The binder covers a largely apolar surface formed by the helices and an adjoining loop of the target, a DUF892 family protein from a Chloroflexota bacterium.

Target sequence: MGTKTDASKLIRDLGRVLPLLARDAMAAAMAAGTLPGPEGVAMAPQLRAVAAEETRDVESVAARIASLGGSPSLGLEALEAPRTRRASLKWLAKMQRESIDALVEAIPADADDAEGEATEHLLEHLISRKRDTVEILERAGR

Starting binder, a three-helix minibinder of 66 residues: MKKIEADEDEIKEAADIYKFFVKSSDNGDDSSDNSDELADKLIEILKFLTSLDSEDWKILEKLLKS

Modelled complex:
């Protein structure tokens, strides 16, 4: 007999993740607008695309929480962008890595119902895109 | 080509909304009745901030420091 999805735990884990995703989207938008130097300005369109993608991730996770019967946690971490391009890119990559860890922890273990499968697919999709984003940021930050 | 410059009132409103969400992180998960409206507002502000150019971001950063 498979394990039924624990909605209370999943709501709690997704609620922890949601502020991190919003923080990531905000930080990417901030970096797109403030990254110094011609190399930083050249990255602005890509960073705006990341911010737009991650804003949609916020929508998807908030909707998942609501579908589970929970309420989204909507606090934001206060952000201060670093002063240099290299530091800003490392700062963004670090946040992405933290969010990936939180997303992995939120994946429902051994659930074999539709709700657990749908949540797992969403989280895996976000993890994959964030890993691609980390590679871009770390390569640019070298 | 769409204009991306925001007027100062829009930027001030965005700063106020951002500060609200930062302040809300201290309260935990106690709000439930209007959370869909707050989620929509957060998403709206994220979209707005994504559209700002560098001069508007300089204005916003100053407001956030106050």
């Amino acid at each position: 007999m498979g394990t039924k999805t624990d909605a209370s735990k999943l709501i709690r884990d997704l609620g922890r993740v949601l502020p991190l995703l919003a923080r990531d989207a905000m930080a990417a938008a901030m970096a797109a607008g403030t990254l110094p130097g011609p190399e930083g300005v050249a990255m602005a369109p890509q960073l705006r695309a990341v911010a737009a993608e991650e804003t949609r991730d916020v929508e998807s996770v908030a909707a998942r929480i609501a579908s589970l019967g929970g309420s989204p946690s909507l606090g934001l971490e206060a952000l201060e962008a670093p002063r240099t391009r290299r530091a800003s890119l490392k700062w963004l990559a670090k946040m992405q890595r933290e969010s990936i860890d939180a997303l992995v922890e939120a994946i429902p273990a051994d659930a074999d119902d539709a709700e657990g499968e749908a949540t797992e697919h969403l989280l895996e999709h976000l993890i994959s895109r964030k890993r691609d984003t980390v590679e871009i940021l770390e390569r640019a930050g070298r | 080509m769409k204009k991306i410059e925001a007027d100062e009132d829009e930027i001030k409103e965005a700063a106020d909304i951002y500060k609200f969400f930062v302040k809300s992180s201290d309260n935990g998960d106690d709000s439930s009745d209007n959370s869909d409206e707050l989620a929509d507002k957060l998403i709206e502000i994220l979209k707005f901030l994504t559209s700002l150019d560098s001069e508007d971001w300089k204005i916003l950063e100053k407001l956030l420091k106050s």

At the start, the binder's first helix lies along the target loop around L74 and L76, its second crosses M26, T55 and E59, and its third sets W57 against target A29, M30, G33 and T34. Every structure here is computed, and every verdict on binding comes from those predicted interfaces rather than from measurement. Mutations are always in the binder, and each variant is built on and compared with the running best, initially the starting design.

## Variant 1

L42F and I43L change second-helix neighbors that touch target L76 and E59, respectively. The pair is predicted to be very harmful. The model cannot place the binder reliably, and either mutation could be responsible.

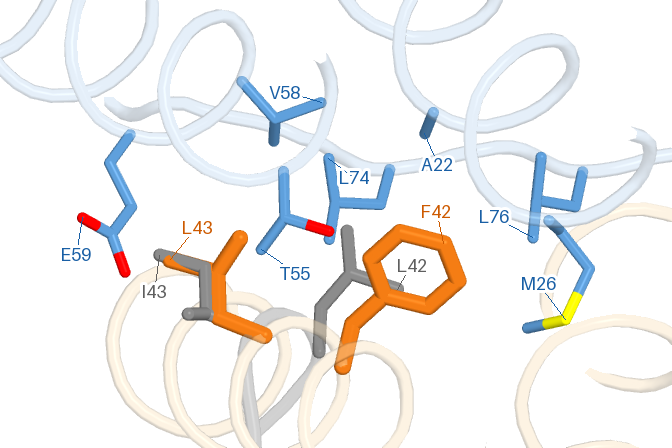
L42F and I43L near target L76 and E59, with old side chains in gray, new ones in orange and target residues in blue. Dashes in these pictures mark polar contacts in a single prediction; the text goes by what most predictions agree on, which may be fewer bonds.

## Variant 2

I43L alone swaps the isoleucine against target E59 for its isomer. This variant is far less likely to bind, by the model, and has no dependable pose. Since size and hydrophobicity are unchanged, isoleucine's branching close to the backbone probably matters. This mutation could account for variant 1.

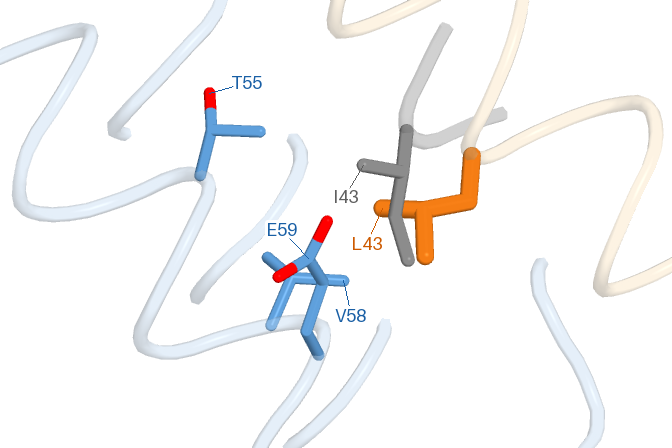
I43L with target T55, V58 and E59.

## Variant 3

F21W, L46I and L49G come together. F21 touches target L74 and L76, sharing a backbone hydrogen bond with the latter; L46 contacts target A25, M26, T55 and V58; L49 also covers M26. Binding is predicted to be much worse. With no trustworthy pose, crowding at the loop and lost cover over M26 are both plausible causes.

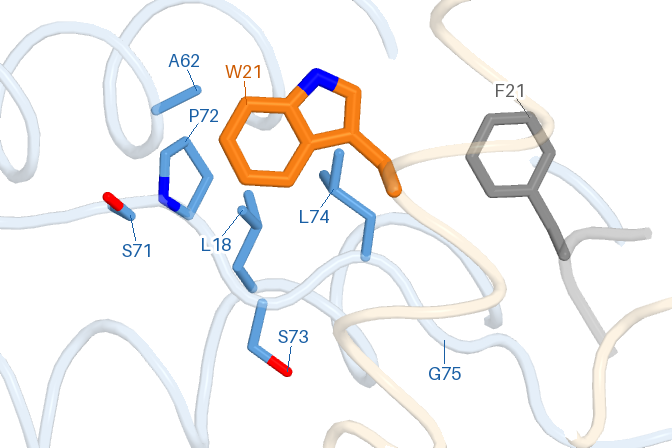
F21W, overlaid on the earlier pose, near target S73, L74 and G75.

## Variant 4

T50I replaces a second-helix threonine resting on target A51. It is predicted to improve binding and becomes the running best. I50 contacts target R48, A51 and A52, and forms a backbone hydrogen bond to R48. A larger apolar side chain probably suits these alanines better than a hydroxyl does. The gain comes despite binder K47 losing its salt bridge to target E59.

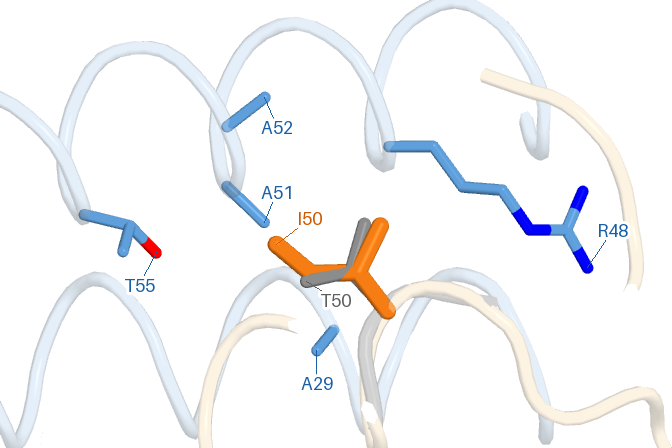
T50I with target R48, A51 and A52.

## Variant 5

V22I enlarges a first-helix valine beside target L76 and A78, while L42A shortens another partner of L76. Together they are predicted to impair binding severely. No reliable pose emerges; alanine may leave a hollow beside L76, though the pair does not isolate this.

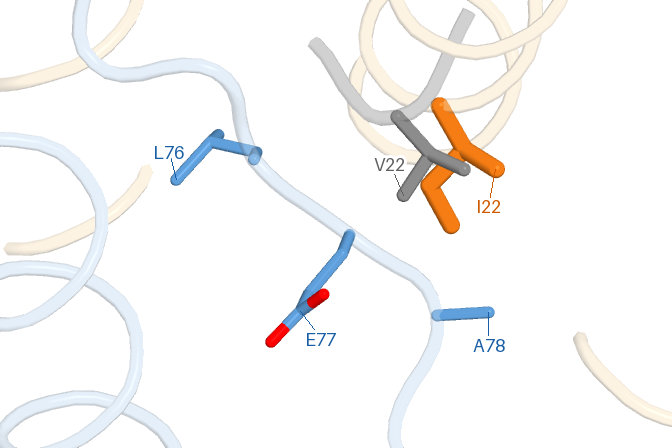
V22I with target L76, E77 and A78.

## Variant 6

L42Y puts tyrosine in place of the leucine touching target L76. The variant is predicted to bind far more weakly. Its placement is uncertain, but a hydroxyl may be costly to fit and bury among these apolar residues.

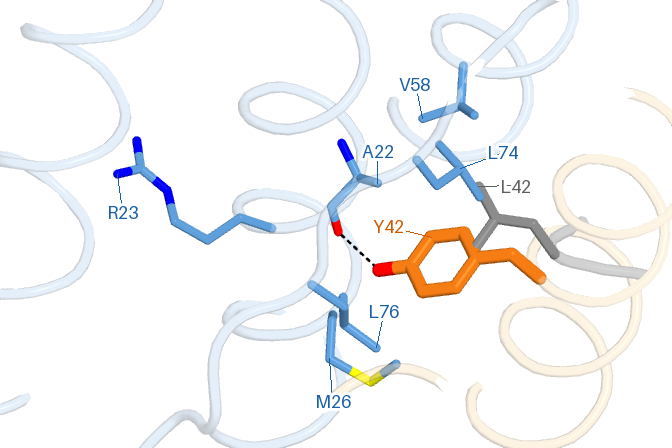
L42Y with target A22, M26, V58, L74 and L76.

## Variant 7

S24Q changes a serine with no consistent target contact, and L46A trims the leucine against target A25, M26 and T55. The model rates this variant much less likely to bind and cannot settle on a pose. Losing leucine's central packing is the likelier explanation.

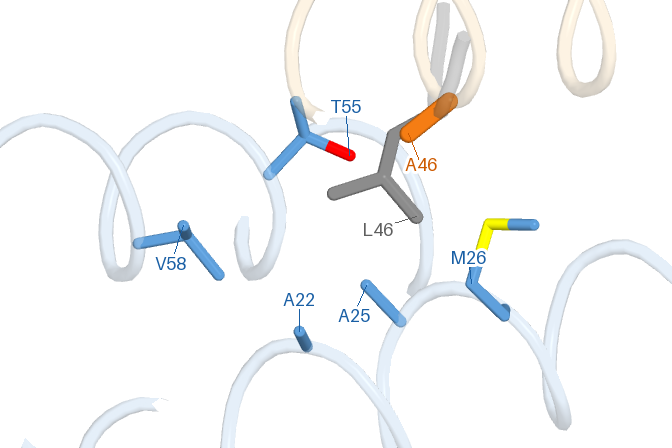
L46A with target A25, M26, T55 and V58.

## Variant 8

F21I, I43L and K47R are combined. F21 lies against target L74 and L76, I43 now meets target T55, V58 and E59, and K47 only grazes T55. The set is predicted to be strongly harmful, leaving no credible pose. I43L was damaging alone, so little can be concluded about its companions.

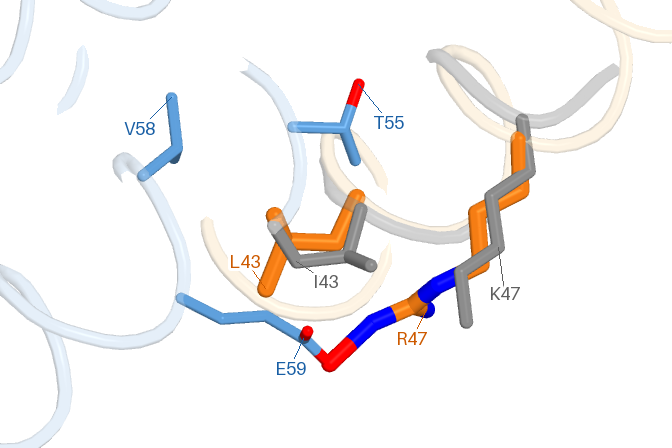
I43L and K47R with target T55, V58 and E59.

## Variant 9

L49K and I50L alter residues covering target M26 and target R48, A51 and A52, respectively; E61G removes a third-helix side chain that brushes target M30 and T34. Predicted binding is far worse, with the binder's position unresolved. A charge beside M26, a reshaped position 50 or a helix-loosening glycine could each contribute.

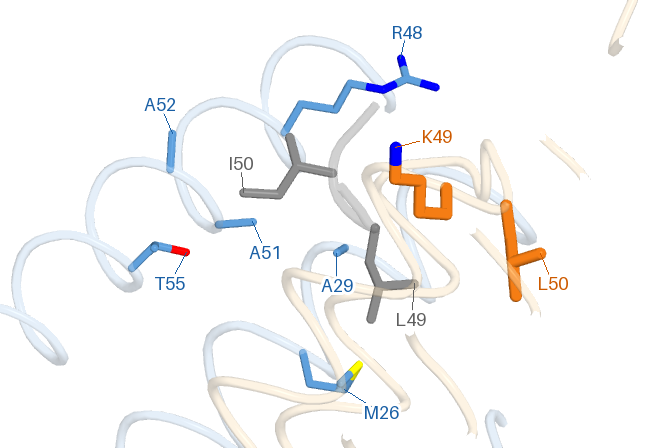
I50L and L49K, overlaid on the earlier pose, near target M26, R48, A51 and A52.

## Variant 10

D36H, A39V and L42F all fall in the second helix. D36 skims target A66, A39 touches target L74, and L42 touches target L76. The variant is predicted to bind more tightly, and all three mutations are carried forward. F42 spans target A22, M26, L74 and L76, V39 reaches target A62, P72 and L74, and H36 brushes P72. Fuller apolar packing between the target's helices and loop probably helps, though no single mutation can be credited.

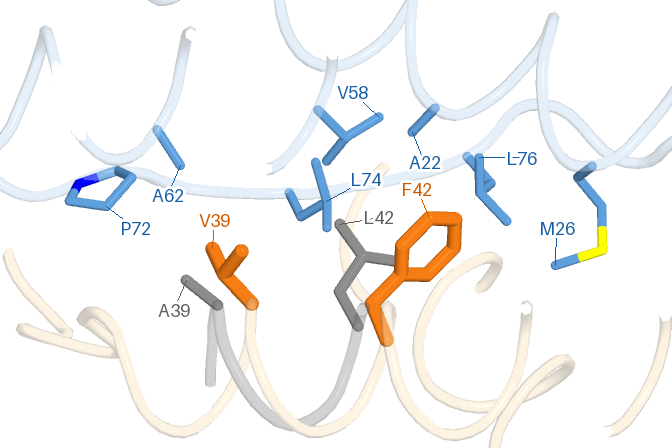
L42F and A39V with target A22, M26, A62, P72, L74 and L76.

## Variant 11

S35K lengthens a second-helix serine in faint contact with target P72. It is predicted to be harmless but no real help, so it is not kept. K35 lies against target S71 and P72, perhaps too flexibly to add much.

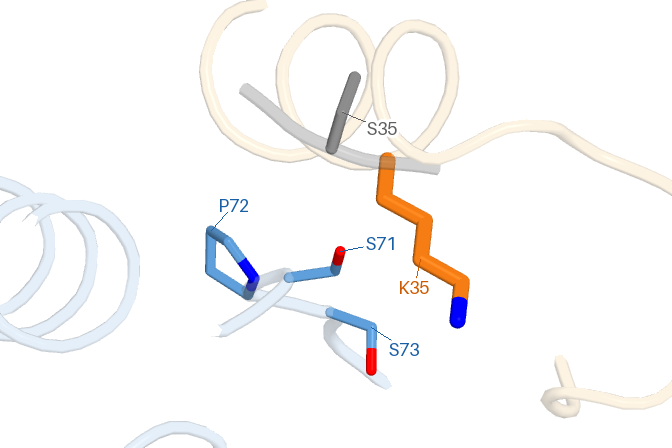
S35K with target S71, P72 and S73.

## Variant 12

K3I replaces a lysine in the binder's N-terminal tail, close to the similarly charged target R48. S24A and S54P change serines that graze target L74 and G33, respectively. The combination is predicted to be helpful and becomes the running best. Binder I3 and M1 now rest on R48, although I50 loses its hydrogen bond there; A24 and P54 remain marginal contacts. Replacing repulsion with packing is a plausible reason, but K3I is not tested alone.

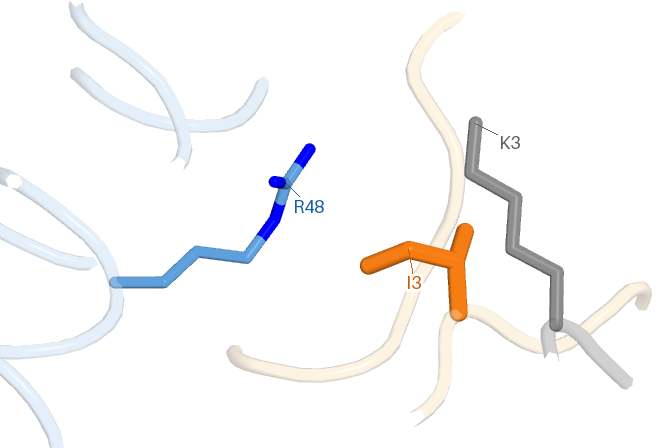
K3I with target R48.

## Variant 13

K47R, I50L and K65E follow. K47 lightly touches target T55 and E59, I50 sits on target R48, A51 and A52, and K65 skims target E80. This variant is predicted to bind much more weakly. Yet R47 forms a salt bridge with E59 and L50 adds target A29, while E65 makes no lasting contact. The contacts do not explain the drop.

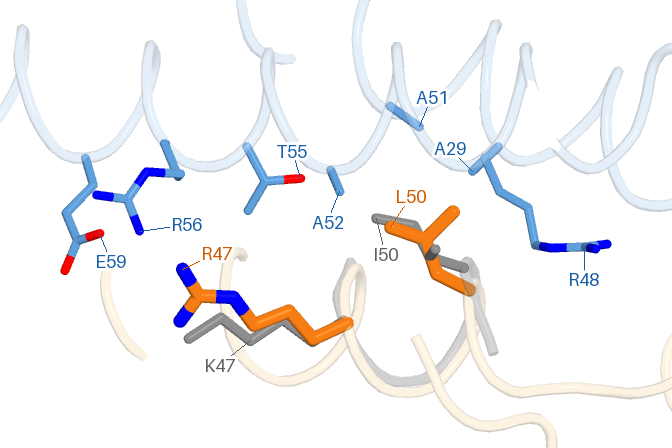
I50L and K47R with target A29, R48, A51, A52 and E59.

## Variant 14

F21I changes the phenylalanine that touches target L74 and shares a backbone hydrogen bond with target L76. S32D changes a binder loop serine with no steady contact. The pair is more likely to bind, by the model, and is carried forward.

I21 rests on L76, and D32 grazes target S71. Binder V22 gains target E77, S25 gains L76, and D30 hydrogen-bonds to target S73. Meanwhile, Y18 loses its hydrogen bond to target L79 and F42 leaves target M26. The binder seems to reseat along the target loop, an effect that either mutation could drive.

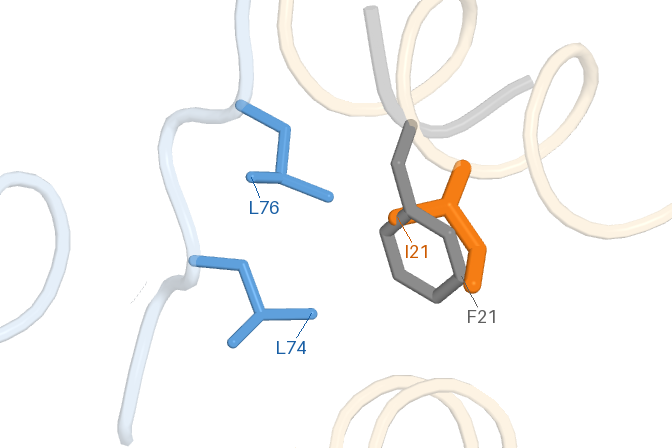
F21I with target L74 and L76.

## Variant 15

I21L and V22F alter two partners of target L76, with V22 also touching target E77. L46I reshapes the leucine on target A25, M26 and T55. Together they are predicted to impair binding greatly. L21 keeps L76, F22 extends to target M26, A78 and L79, and I46 trades A25 for target A29 and A51. However, binder Y18 and S25 both leave L76, and S25 loses its hydrogen bond to that backbone. The bulky F22 may be displacing them.

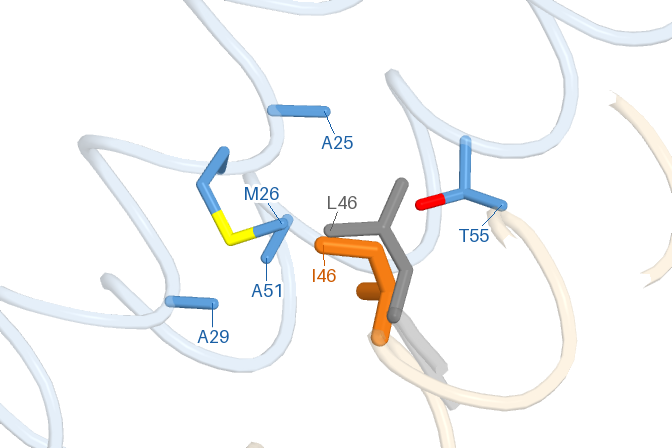
L46I with target A25, M26, A29, A51 and T55.

## Variant 16

K47R alone changes a lysine that now has no stable target contact. Predicted binding is essentially unchanged, and the running best stays. R47 forms a salt bridge with target E59, perhaps too exposed to water to count for much. This points to I50L or K65E as the trouble in variant 13.

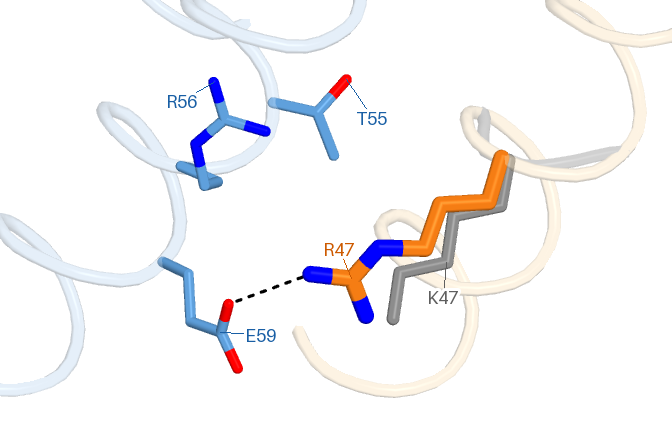
K47R with target T55, R56 and E59.

## Variant 17

Y18R replaces the first-helix tyrosine on target M26 and L76. F42W enlarges the ring among target A22, V58, L74 and L76, and I50Y adds a ring at target R48, A51 and A52. The variant is predicted to bind far worse. Without a reliable pose, a buried charge and overfilled sites remain competing explanations.

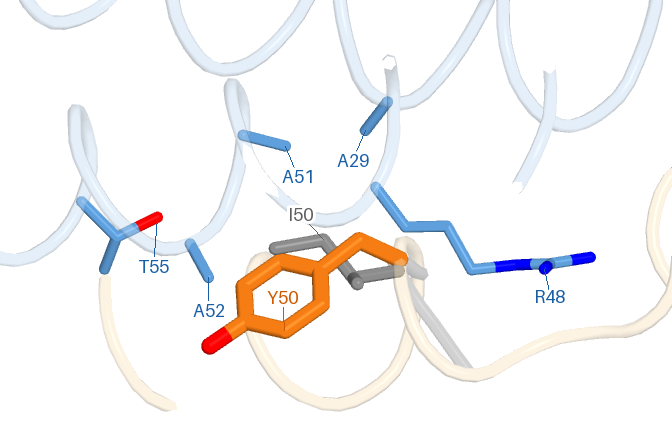
I50Y with target A29, R48, A51, A52 and T55.

## Variant 18

V22I alone adds one carbon to the valine touching target L76 and E77. It is predicted to be harmless, with no clear gain, and is not retained. I22 also reaches target A78. This tolerance suggests that L42A drove the loss in variant 5, although the surrounding binder has since changed.

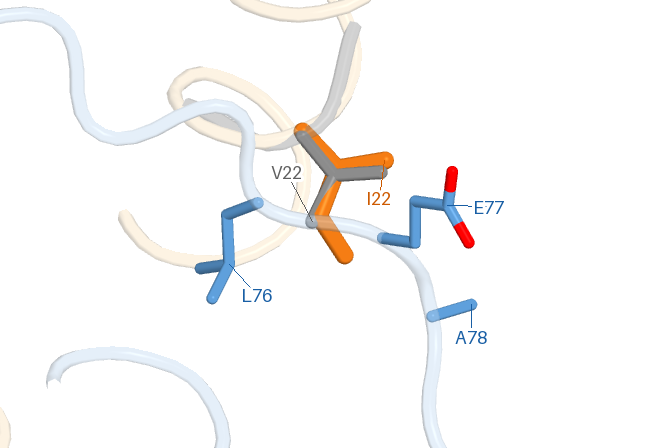
V22I with target L76, E77 and A78.

## Variant 19

L38Y and K65R change residues in slight contact with target L74 and E80, respectively, while L49G strips the side chain covering target M26. The result is far less likely to bind, by the model, which finds no convincing placement. Glycine may uncover M26 and loosen the second helix, but its effect is not isolated.

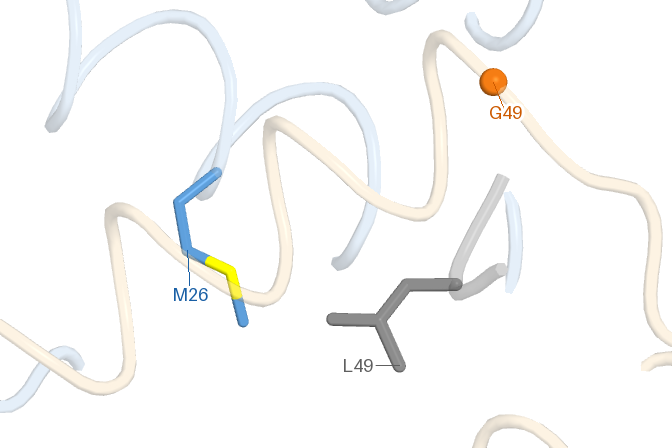
L49G, overlaid on the earlier pose, with target M26.

## The overall best

Variant 14 is the overall best, carrying K3I, F21I, S24A, S32D, D36H, A39V, L42F, T50I and S54P. It is predicted to bind far better than the starting design, and its modelled interface is confident.

Final binder: MKIIEADEDEIKEAADIYKFIVKASDNGDDSDDNSHELVDKFIEILKFLISLDPEDWKILEKLLKS

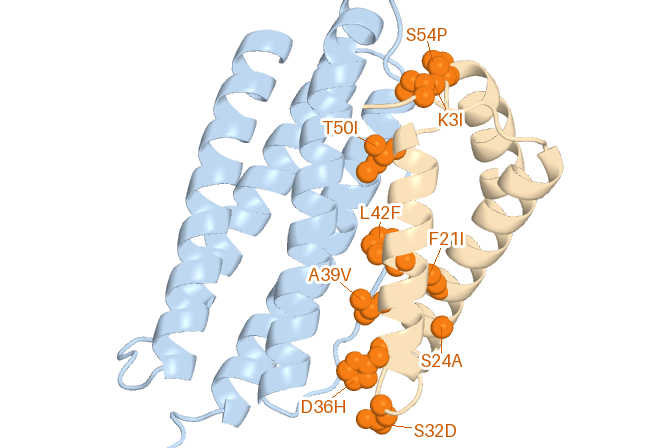
The whole final complex, with the target pale blue, the binder pale orange and side chains that differ from the start as orange spheres.

## What this target wants

The predictions favor a closely fitted apolar face on the binder's second helix: V39 and F42 toward the target loop, I43 on target T55, V58 and E59, L46 and L49 over target M26, and I50 at target A51 and A52. Single mutations give the clearest evidence, favoring isoleucine over leucine at 43 and over threonine at 50, and disfavoring tyrosine at 42.

Around target L76, the favored design uses Y18, I21 and valine at 22, where isoleucine is also tolerated. Binder S25 and D30 supply hydrogen bonds to the target loop. An apolar residue at binder position 3 appears to suit target R48 better than lysine, and W57, never varied, covers target A29, M30, G33 and T34.

The predictions argue against shrinking binder positions 42, 46 or 49, putting charge at 18 or 49, and adding larger rings at 22, 42 or 50, although these changes appear only in combinations. Extra peripheral contacts, such as lysine at 35 or a salt bridge from 47 to target E59, bring no clear predicted benefit.